The target is a DUF1273 domain-containing protein from Actinomycetes, with the sequence: MTRIGITGHQGLPAEAVPYVTQRVRGILTKTAPPLIGYGCLAEGADQLFAHELLDAGGELHVVIPAEGYDGTFSDTDKGTYFALLYKATSVTRLPFEAPSEKAYDAAGQWVTKHCETLIAVWDGQPARGLGGTADAVAHARKLGRTVQVVWPDGVHRA

Its binding site combines a helix with the loop and strand that follow it. The binder is a nanobody, which starts as: QLQLVESGGGLVQPGGSLRLSCEASGFTGTPNVMGWYRQAPGKQRELVAFIRIDGLTLYADSVKGRFTISRDNAKNTVYLQMNSLRPEDTAIYYCATRARPGGSPGILQTYWGKGTPVTVSS

Structure prediction before any mutation:
């Protein structure tokens, strides 16, 4: 049993999607079952990971950072979010009343505590506040988790 | 045998109401999630609403404020109260749930009912 967490940028450039998909898929196929994944289903990296995890026969466990989280999505990604939540094995709701940097940081910490390996779809740049991908990577490294950074060379985050 | 049986569909005028029911039988324990999908002729099946065992409910934007989902775990039944119905709500409504097949360890699978037709027209 290998527990895999996901963190990553929400605005994935279209040119990055094929590379990130291939890398995530490669990591999942090398992982011995049962395959257990944790994430927040944010637009971009989180949703991409969730699709690949479910396609690989894995169990999806979702953390909802706060009340009203679904209101932060575009219409297209909101539909995907609902469909993935339906397929989740478990859903944990953190006790925050609204989306915030503090809620996102708590969700990142929750994911890193529950995984042995964190996939970070991350351009390597410093965080622009609290609760981003860089913070989740820092939490994972402090806990001694394996971090697998996934980002195509020469591509800038959206 | 695992079965989902929908009822409560029918013909209704715009502005009217219907209550759909779906009873799940043959499942081991309480279903993890129960929900409703719909499919209009020539369109893809779309999620309408679901309710998870922990009480989390979600609704498609097109039905928010008009439809209410609820469940009775003692009867393994999910309900969809549909108010202020519009012609665009016309579809076959399918009950869905997720469970582990036959008590086997492993991944939850989605099970579907046969559907109940809803027609909204004047």
């Amino acid at each position: 049993m290998t527990r895999i967490g996901i963190t990553g940028h929400q605005g994935l450039p279209a040119e990055a999607v094929p590379y990130v998909t291939q890398r995530v898929r490669g990591i999942l196929t090398k992982t011995a079952p049962p395959l257990i994944g944790y994430g927040c289903l944010a637009e971009g990296a989180d949703q991409l990971f969730a699709h690949e995890l479910l396609d690989a026969g894995g169990e999806l466990h979702v953390v909802i950072p706060a009340e009203g989280y679904d209101g932060t999505f575009s219409d297209t990604d909101k539909g995907t979010y609902f469909a993935l939540l339906y397929k989740a094995t478990s859903v944990t709701r953190l006790p925050f009343e609204a989306p915030s940097e503090k809620a996102y940081d708590a969700a990142g910490q929750w994911v890193t505590k529950h995984c042995e390996t964190l996939i970070a779809v991350w351009d390597g740049q410093p965080a622009r506040g609290l609760g981003g991908t860089a913070d989740a990577v820092a939490h994972a490294r402090k806990l001694g988790r394996t971090v697998q950074v996934v980002w195509p060379d020469g591509v800038h985050r959206a | 045998q695992l079965q989902l049986v929908e009822s409560g569909g029918g013909l209704v005028q715009p502005g009217g109401s219907l209550r759909l029911s779906c009873e799940a039988s043959g499942f081991t324990g309480t279903p993890n999630v129960m929900g409703w999908y719909r499919q209009a002729p020539g369109k893809q099946r779309e999620l309408v609403a679901f309710i998870r065992i922990d009480g989390l409910t979600l609704y498609a934007d097109s039905v928010k404020g008009r439809f209410t989902i609820s469940r009775d775990n003692a009867k393994n039944t999910v309900y969809l109260q549909m108010n202020s119905l519009r012609p665009e709500d016309t579809a076959i409504y399918y009950c869905a749930t997720r469970a582990r097949p036959g008590g086997s360890p492993g991944i939850l699978q989605t099970y579907w009912g046969k559907g109940t037709p809803v027609t909204v027209s004047s």

The target helix presents F82, L85 and Y86 to hydrophobic and aromatic side chains of the nanobody. The loop at A88 and T89 offers backbone for hydrogen bonding, and the strand carries V91 and R93. Positions are numbered sequentially along each chain, without an antibody numbering scheme. All structures and effects on binding are computed, and none has been tested experimentally. Each round is compared with the parent sequence, the best design up to that point.

Round 1 combines V to L at position 33, in CDR1, with R to I at position 52, in CDR2. V33 rests against target Y86, while R52 hydrogen-bonds to the backbone of target L85 and A88 and lies against V91. For this pair, predicted binding goes down sharply. No reliable bound arrangement emerges, and the loss cannot be assigned to either substitution alone.

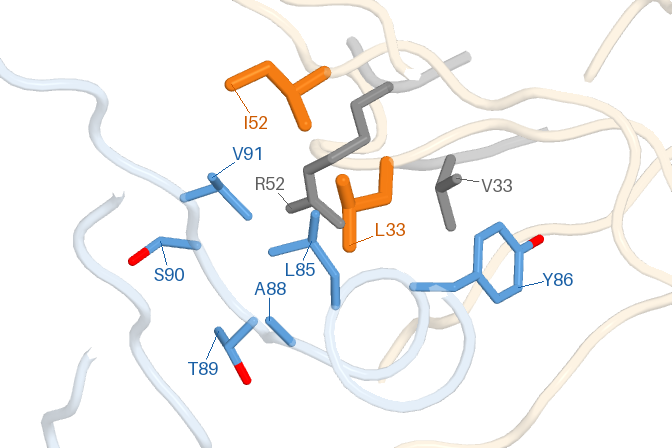
V to L at position 33 and R to I at position 52 near target L85, Y86 and V91, with old side chains gray, new ones orange and target residues blue. Only one of the repeated predictions is pictured each time, with dashes for its possible hydrogen bonds; some don't hold up in repeat predictions, and the text doesn't count them.

Round 2 tests D to Y at position 54, in CDR2, where the aspartate makes a salt bridge and a backbone hydrogen bond with target R93. With tyrosine, the binder is predicted to hold the target far less firmly. The complex cannot be modeled with confidence. Losing the charge that complements R93, adding a bulky ring, or both may be responsible.

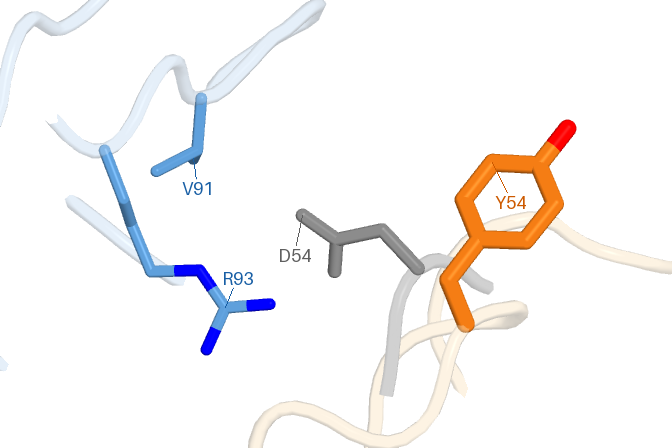
D to Y at position 54, overlaid on the parent's pose beside target V91 and R93.

Round 3 makes R to G at position 52, removing the side chain that spans target L85, A88 and V91. When glycine enters the parent sequence, computed binding is greatly weakened. The nanobody finds no convincing placement, probably because glycine leaves this space empty and makes CDR2 more flexible.

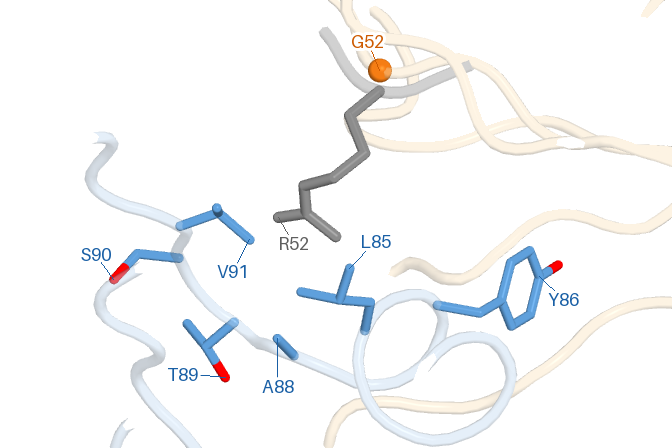
R to G at position 52, overlaid on the parent's pose near target L85, A88 and V91.

Round 4 tries R to F at position 52, facing the same target backbone and V91. The predicted outcome is no real change in binding, and the parent sequence is retained. F52 gives up the hydrogen bonds but lies against target L85 and V91, suggesting that broad hydrophobic contact can compensate for the polar interactions of arginine.

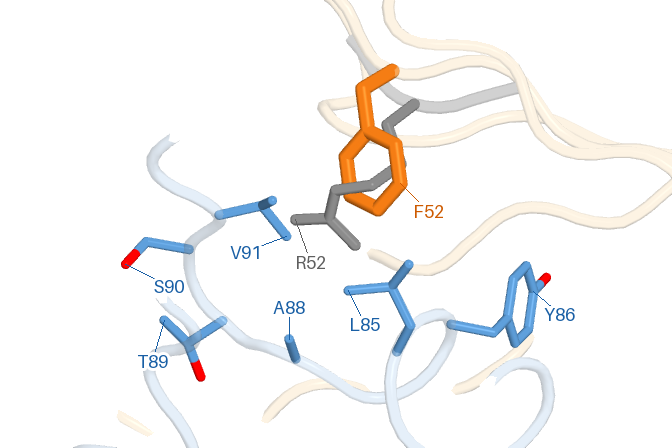
R to F at position 52, with target L85, A88 and V91.

Round 5 pairs R to W at position 98 with T to M at position 110, both in CDR3. R98 lies along target Y86 and K87 and hydrogen-bonds to the K87 backbone, while T110 only grazes Y86. Adding these substitutions should make binding much weaker. No dependable complex results. Lost hydrogen bonding or crowding around Y86 could explain this, although the two changes are not separated.

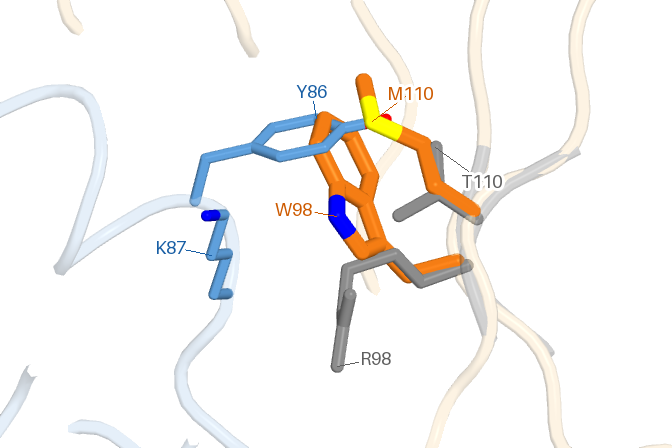
R to W at position 98 and T to M at position 110, overlaid on the parent's pose beside target Y86 and K87.

Round 6 introduces P to I at position 31, in CDR1, and I to G at position 107, in CDR3. P31 has no persistent contact, and I107 sits against target G57. Here predicted binding goes up, and the variant becomes the parent sequence. I31 also lacks a steady partner, G107 brushes target E59, and binder L108 eases away from target T89. These contacts do not explain the gain, which belongs to the pair.

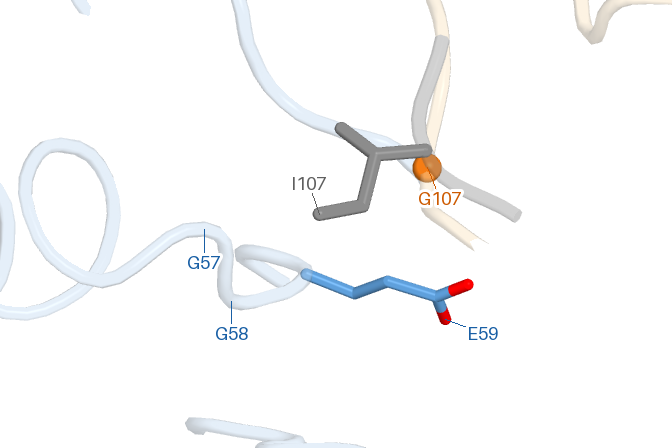
I to G at position 107, with target G57, G58 and E59.

Round 7 makes L to E at position 56, a CDR2 residue that leans on target R93. With glutamate, the binder is expected to hold the target much less firmly. Although a salt bridge looks plausible, no well-defined complex forms in the model. The position probably needs a nonpolar surface against the arginine's hydrocarbon stem, where a carboxylate would be costly to strip of water.

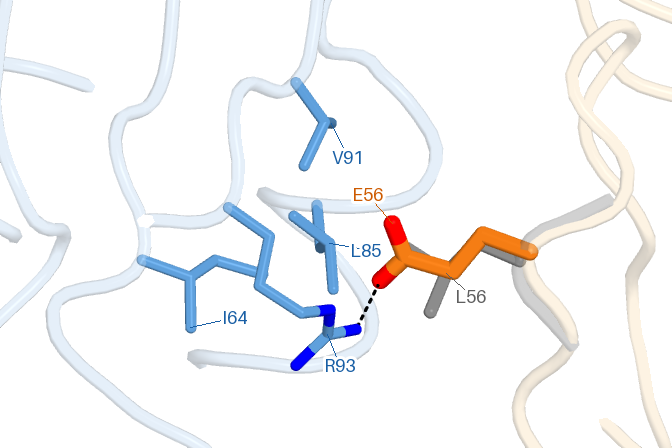
L to E at position 56, among target I64, L85, V91 and R93.

Round 8 combines R to I at position 52 with L to W at position 108, in CDR3. R52 now bonds to the backbone of target L85, A88 and T89 and touches V91, while L108 skims A88 and T89. When both substitutions are introduced, predicted binding is severely weakened, and the binding geometry becomes uncertain. Branched isoleucine may lack the reach of arginine or phenylalanine, but it is never tested alone, and the tryptophan may contribute.

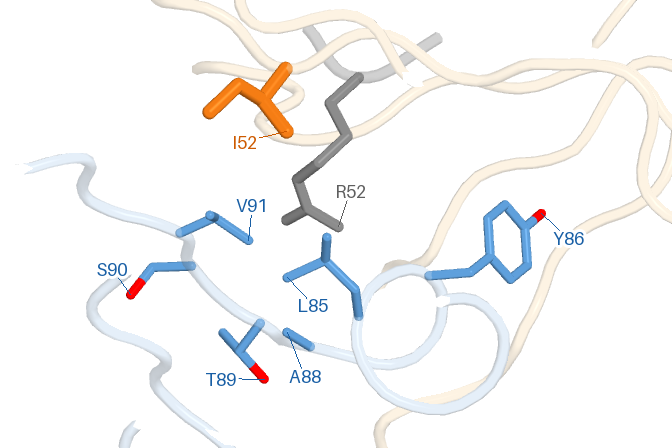
R to I at position 52, with target L85, A88, T89 and V91.

Round 9 tests T to D at position 110, where threonine is in marginal contact with target Y86. The outcome is a large predicted gain in binding, and D110 is carried forward. The aspartate also only grazes Y86. Elsewhere, binder L56 meets target V91, and binder K64 recovers a salt bridge with target D70. The local contacts do not account for the gain, so an indirect effect on how the nanobody sits is possible.

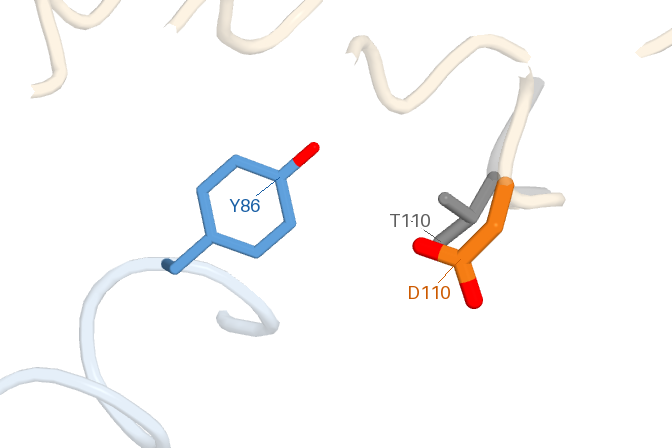
T to D at position 110, beside target Y86.

Round 10 makes L to G at position 58, in CDR2, where leucine covers target F82 and L85. Computed binding goes up, and G58 joins the parent sequence. Glycine scarcely reaches F82, but binder F50 and A60 now press against that ring and binder L47 reaches target Y86. The salt bridge from binder D61 to target K78 is lost. Removing the side chain seems to let the helix settle closer to the surrounding hydrophobic surface.

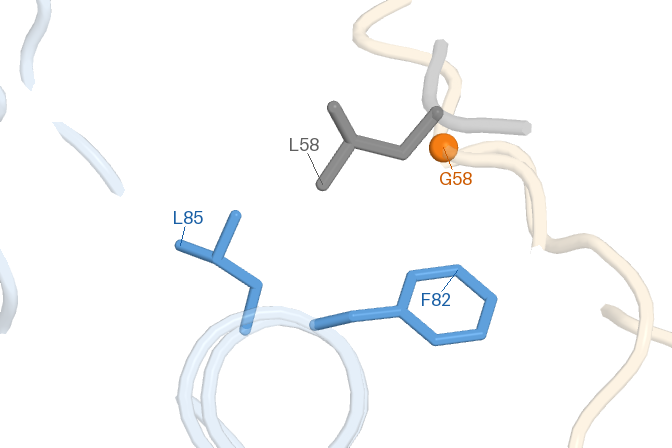
L to G at position 58, with target F82 and L85.

Round 11 tries R to Q at position 100, a CDR3 residue that forms a salt bridge with target E59. With glutamine, the binder is predicted to hold the target about as firmly, and the parent sequence keeps its arginine. Q100 has no lasting contact, so the salt bridge apparently contributes little, as is common for ion pairs exposed to water.

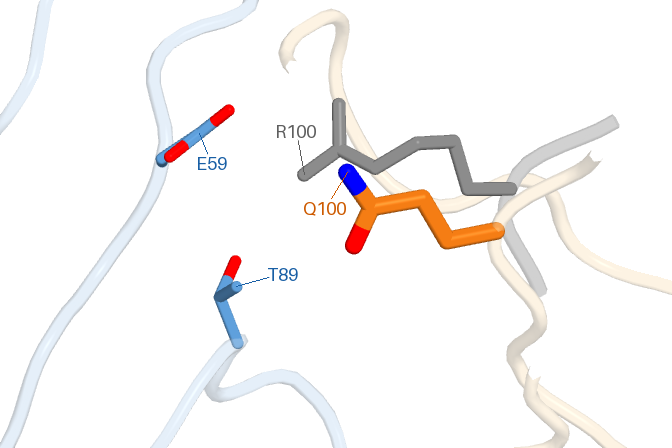
R to Q at position 100, with target E59 and T89.

Round 12 makes Y to L at position 59 of the binder, a CDR2 residue at the fringe of target F82. When leucine is introduced, modeled binding is left essentially unchanged, and the substitution is not kept. L59 touches F82 just as lightly, which suggests that the tyrosine ring does little for recognition.

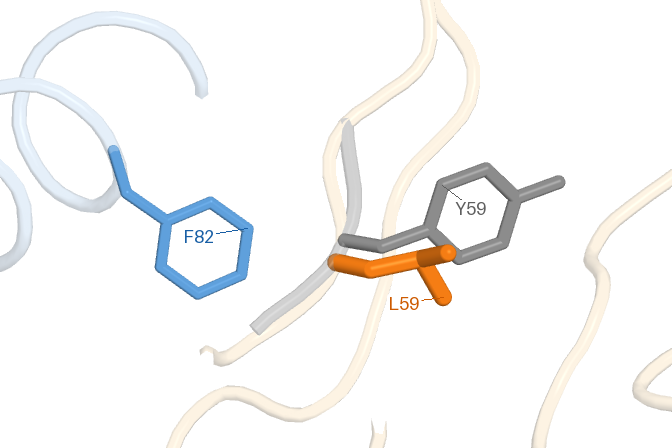
Y to L at position 59, beside target F82.

Round 13 pairs D to E at position 54 with A to M at position 96, in CDR3. D54 forms its salt bridge with target R93, and A96 just reaches target Y86. The computed outcome is a large loss of binding. E54 hydrogen-bonds to the backbone of target V91, and M96 presses on Y86. Binder T97 loses its backbone hydrogen bond to Y86, A60 leaves target F82, and L56 shifts from target R93 to L85. The methionine may be wedging the helix out of place.

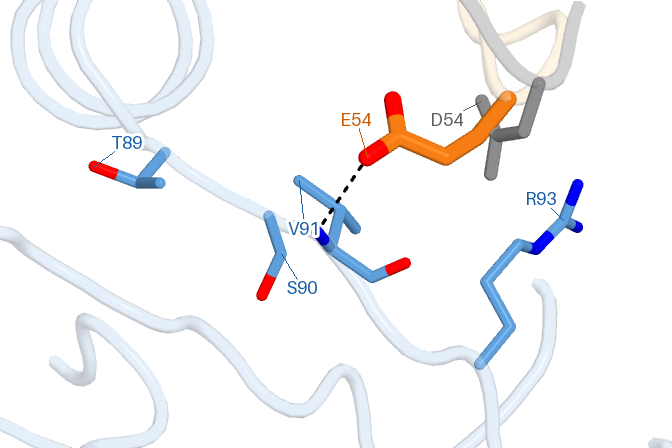
D to E at position 54, with target T89, S90, V91 and R93.

Round 14 combines N to F at position 32, in CDR1, with D to E at position 54. N32 hydrogen-bonds to the backbone of target T89, and D54 pairs with R93. Adding these substitutions should make binding tighter, and both enter the parent sequence. F32 rests on T89, and binder L56 gains contact with target L85. E54 lies along target S90 and V91, hydrogen-bonds to the V91 backbone, and bonds to R93 through its own backbone. Broader coverage of the loop and strand probably helps, though neither change is isolated. Since E54 is compatible with a gain, M96 is the likelier cause of the loss in round 13.

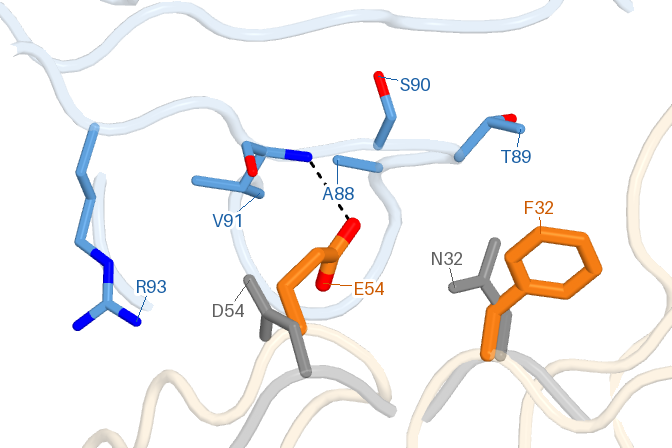
N to F at position 32 and D to E at position 54, with target T89, S90, V91 and R93.

Round 15 tests V to I at position 33, enlarging by one carbon a side chain that abuts target Y86. Predicted binding goes down, and valine stays. I33 still contacts Y86, so no missing partner explains the loss, but the space may already be filled by valine.

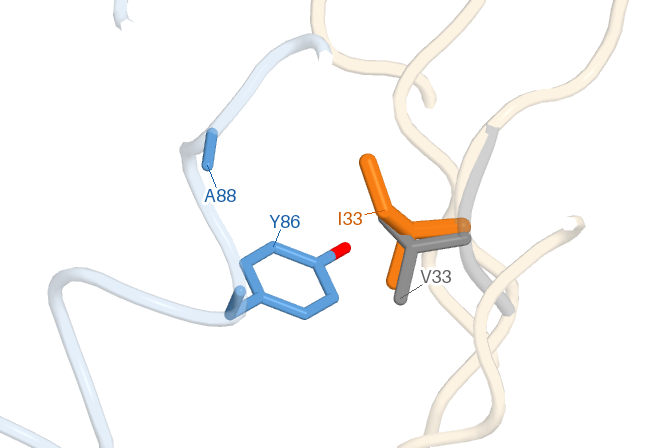
V to I at position 33, with target Y86 and A88.

Round 16 makes V to Y at position 33, at the same contact with target Y86. With tyrosine, the binder is expected to hold the target far less firmly. No credible bound structure is obtained. Together with the isoleucine variant and the paired leucine variant, this points to a tight limit on size.

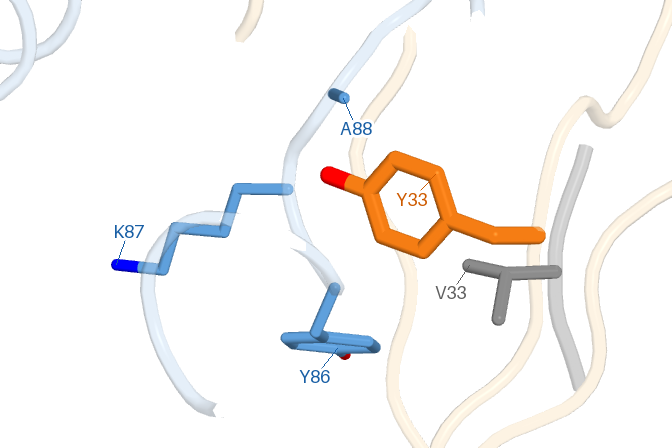
V to Y at position 33, with target Y86, K87 and A88.

The best design of the series comes from round 14 and is predicted to bind far better than the starting nanobody. It carries I31, F32, E54, G58, G107 and D110, and its interface is modeled with confidence. Its sequence is: QLQLVESGGGLVQPGGSLRLSCEASGFTGTIFVMGWYRQAPGKQRELVAFIRIEGLTGYADSVKGRFTISRDNAKNTVYLQMNSLRPEDTAIYYCATRARPGGSPGGLQDYWGKGTPVTVSS

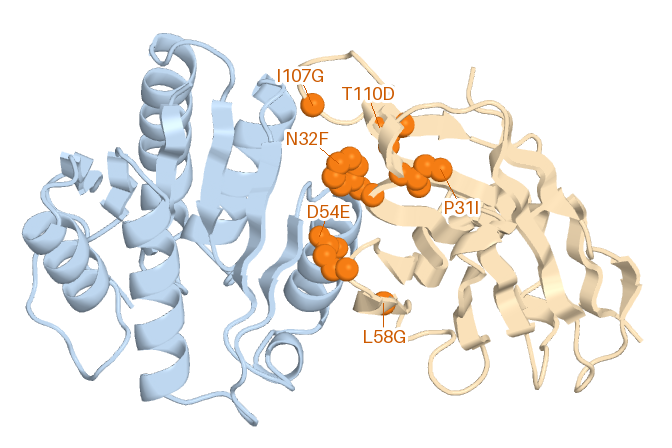
The whole final complex, with the target pale blue, the binder pale orange and the side chains that differ from the start as orange spheres.

The predictions favor a close hydrophobic fit around target F82, L85 and Y86, supplied by binder V33, Y37, L47, F50 and A60, with R98 alongside. Small residues appear to make room for this helix: valine at position 33, glycine at 58 and probably alanine at 96. Along the target's loop and strand, the models prefer a long or broad side chain at 52, either arginine or phenylalanine, an acidic one at 54, and nonpolar leucine at 56. F32 with E54 is favored as a pair, as is I31 with G107, and D110 is strongly favored despite little direct contact. Binder positions 59 and 100 appear more tolerant. The changes to avoid are added bulk around target Y86, glycine and probably isoleucine at 52, tyrosine at 54, and a negative charge at 56, even with target R93 close by.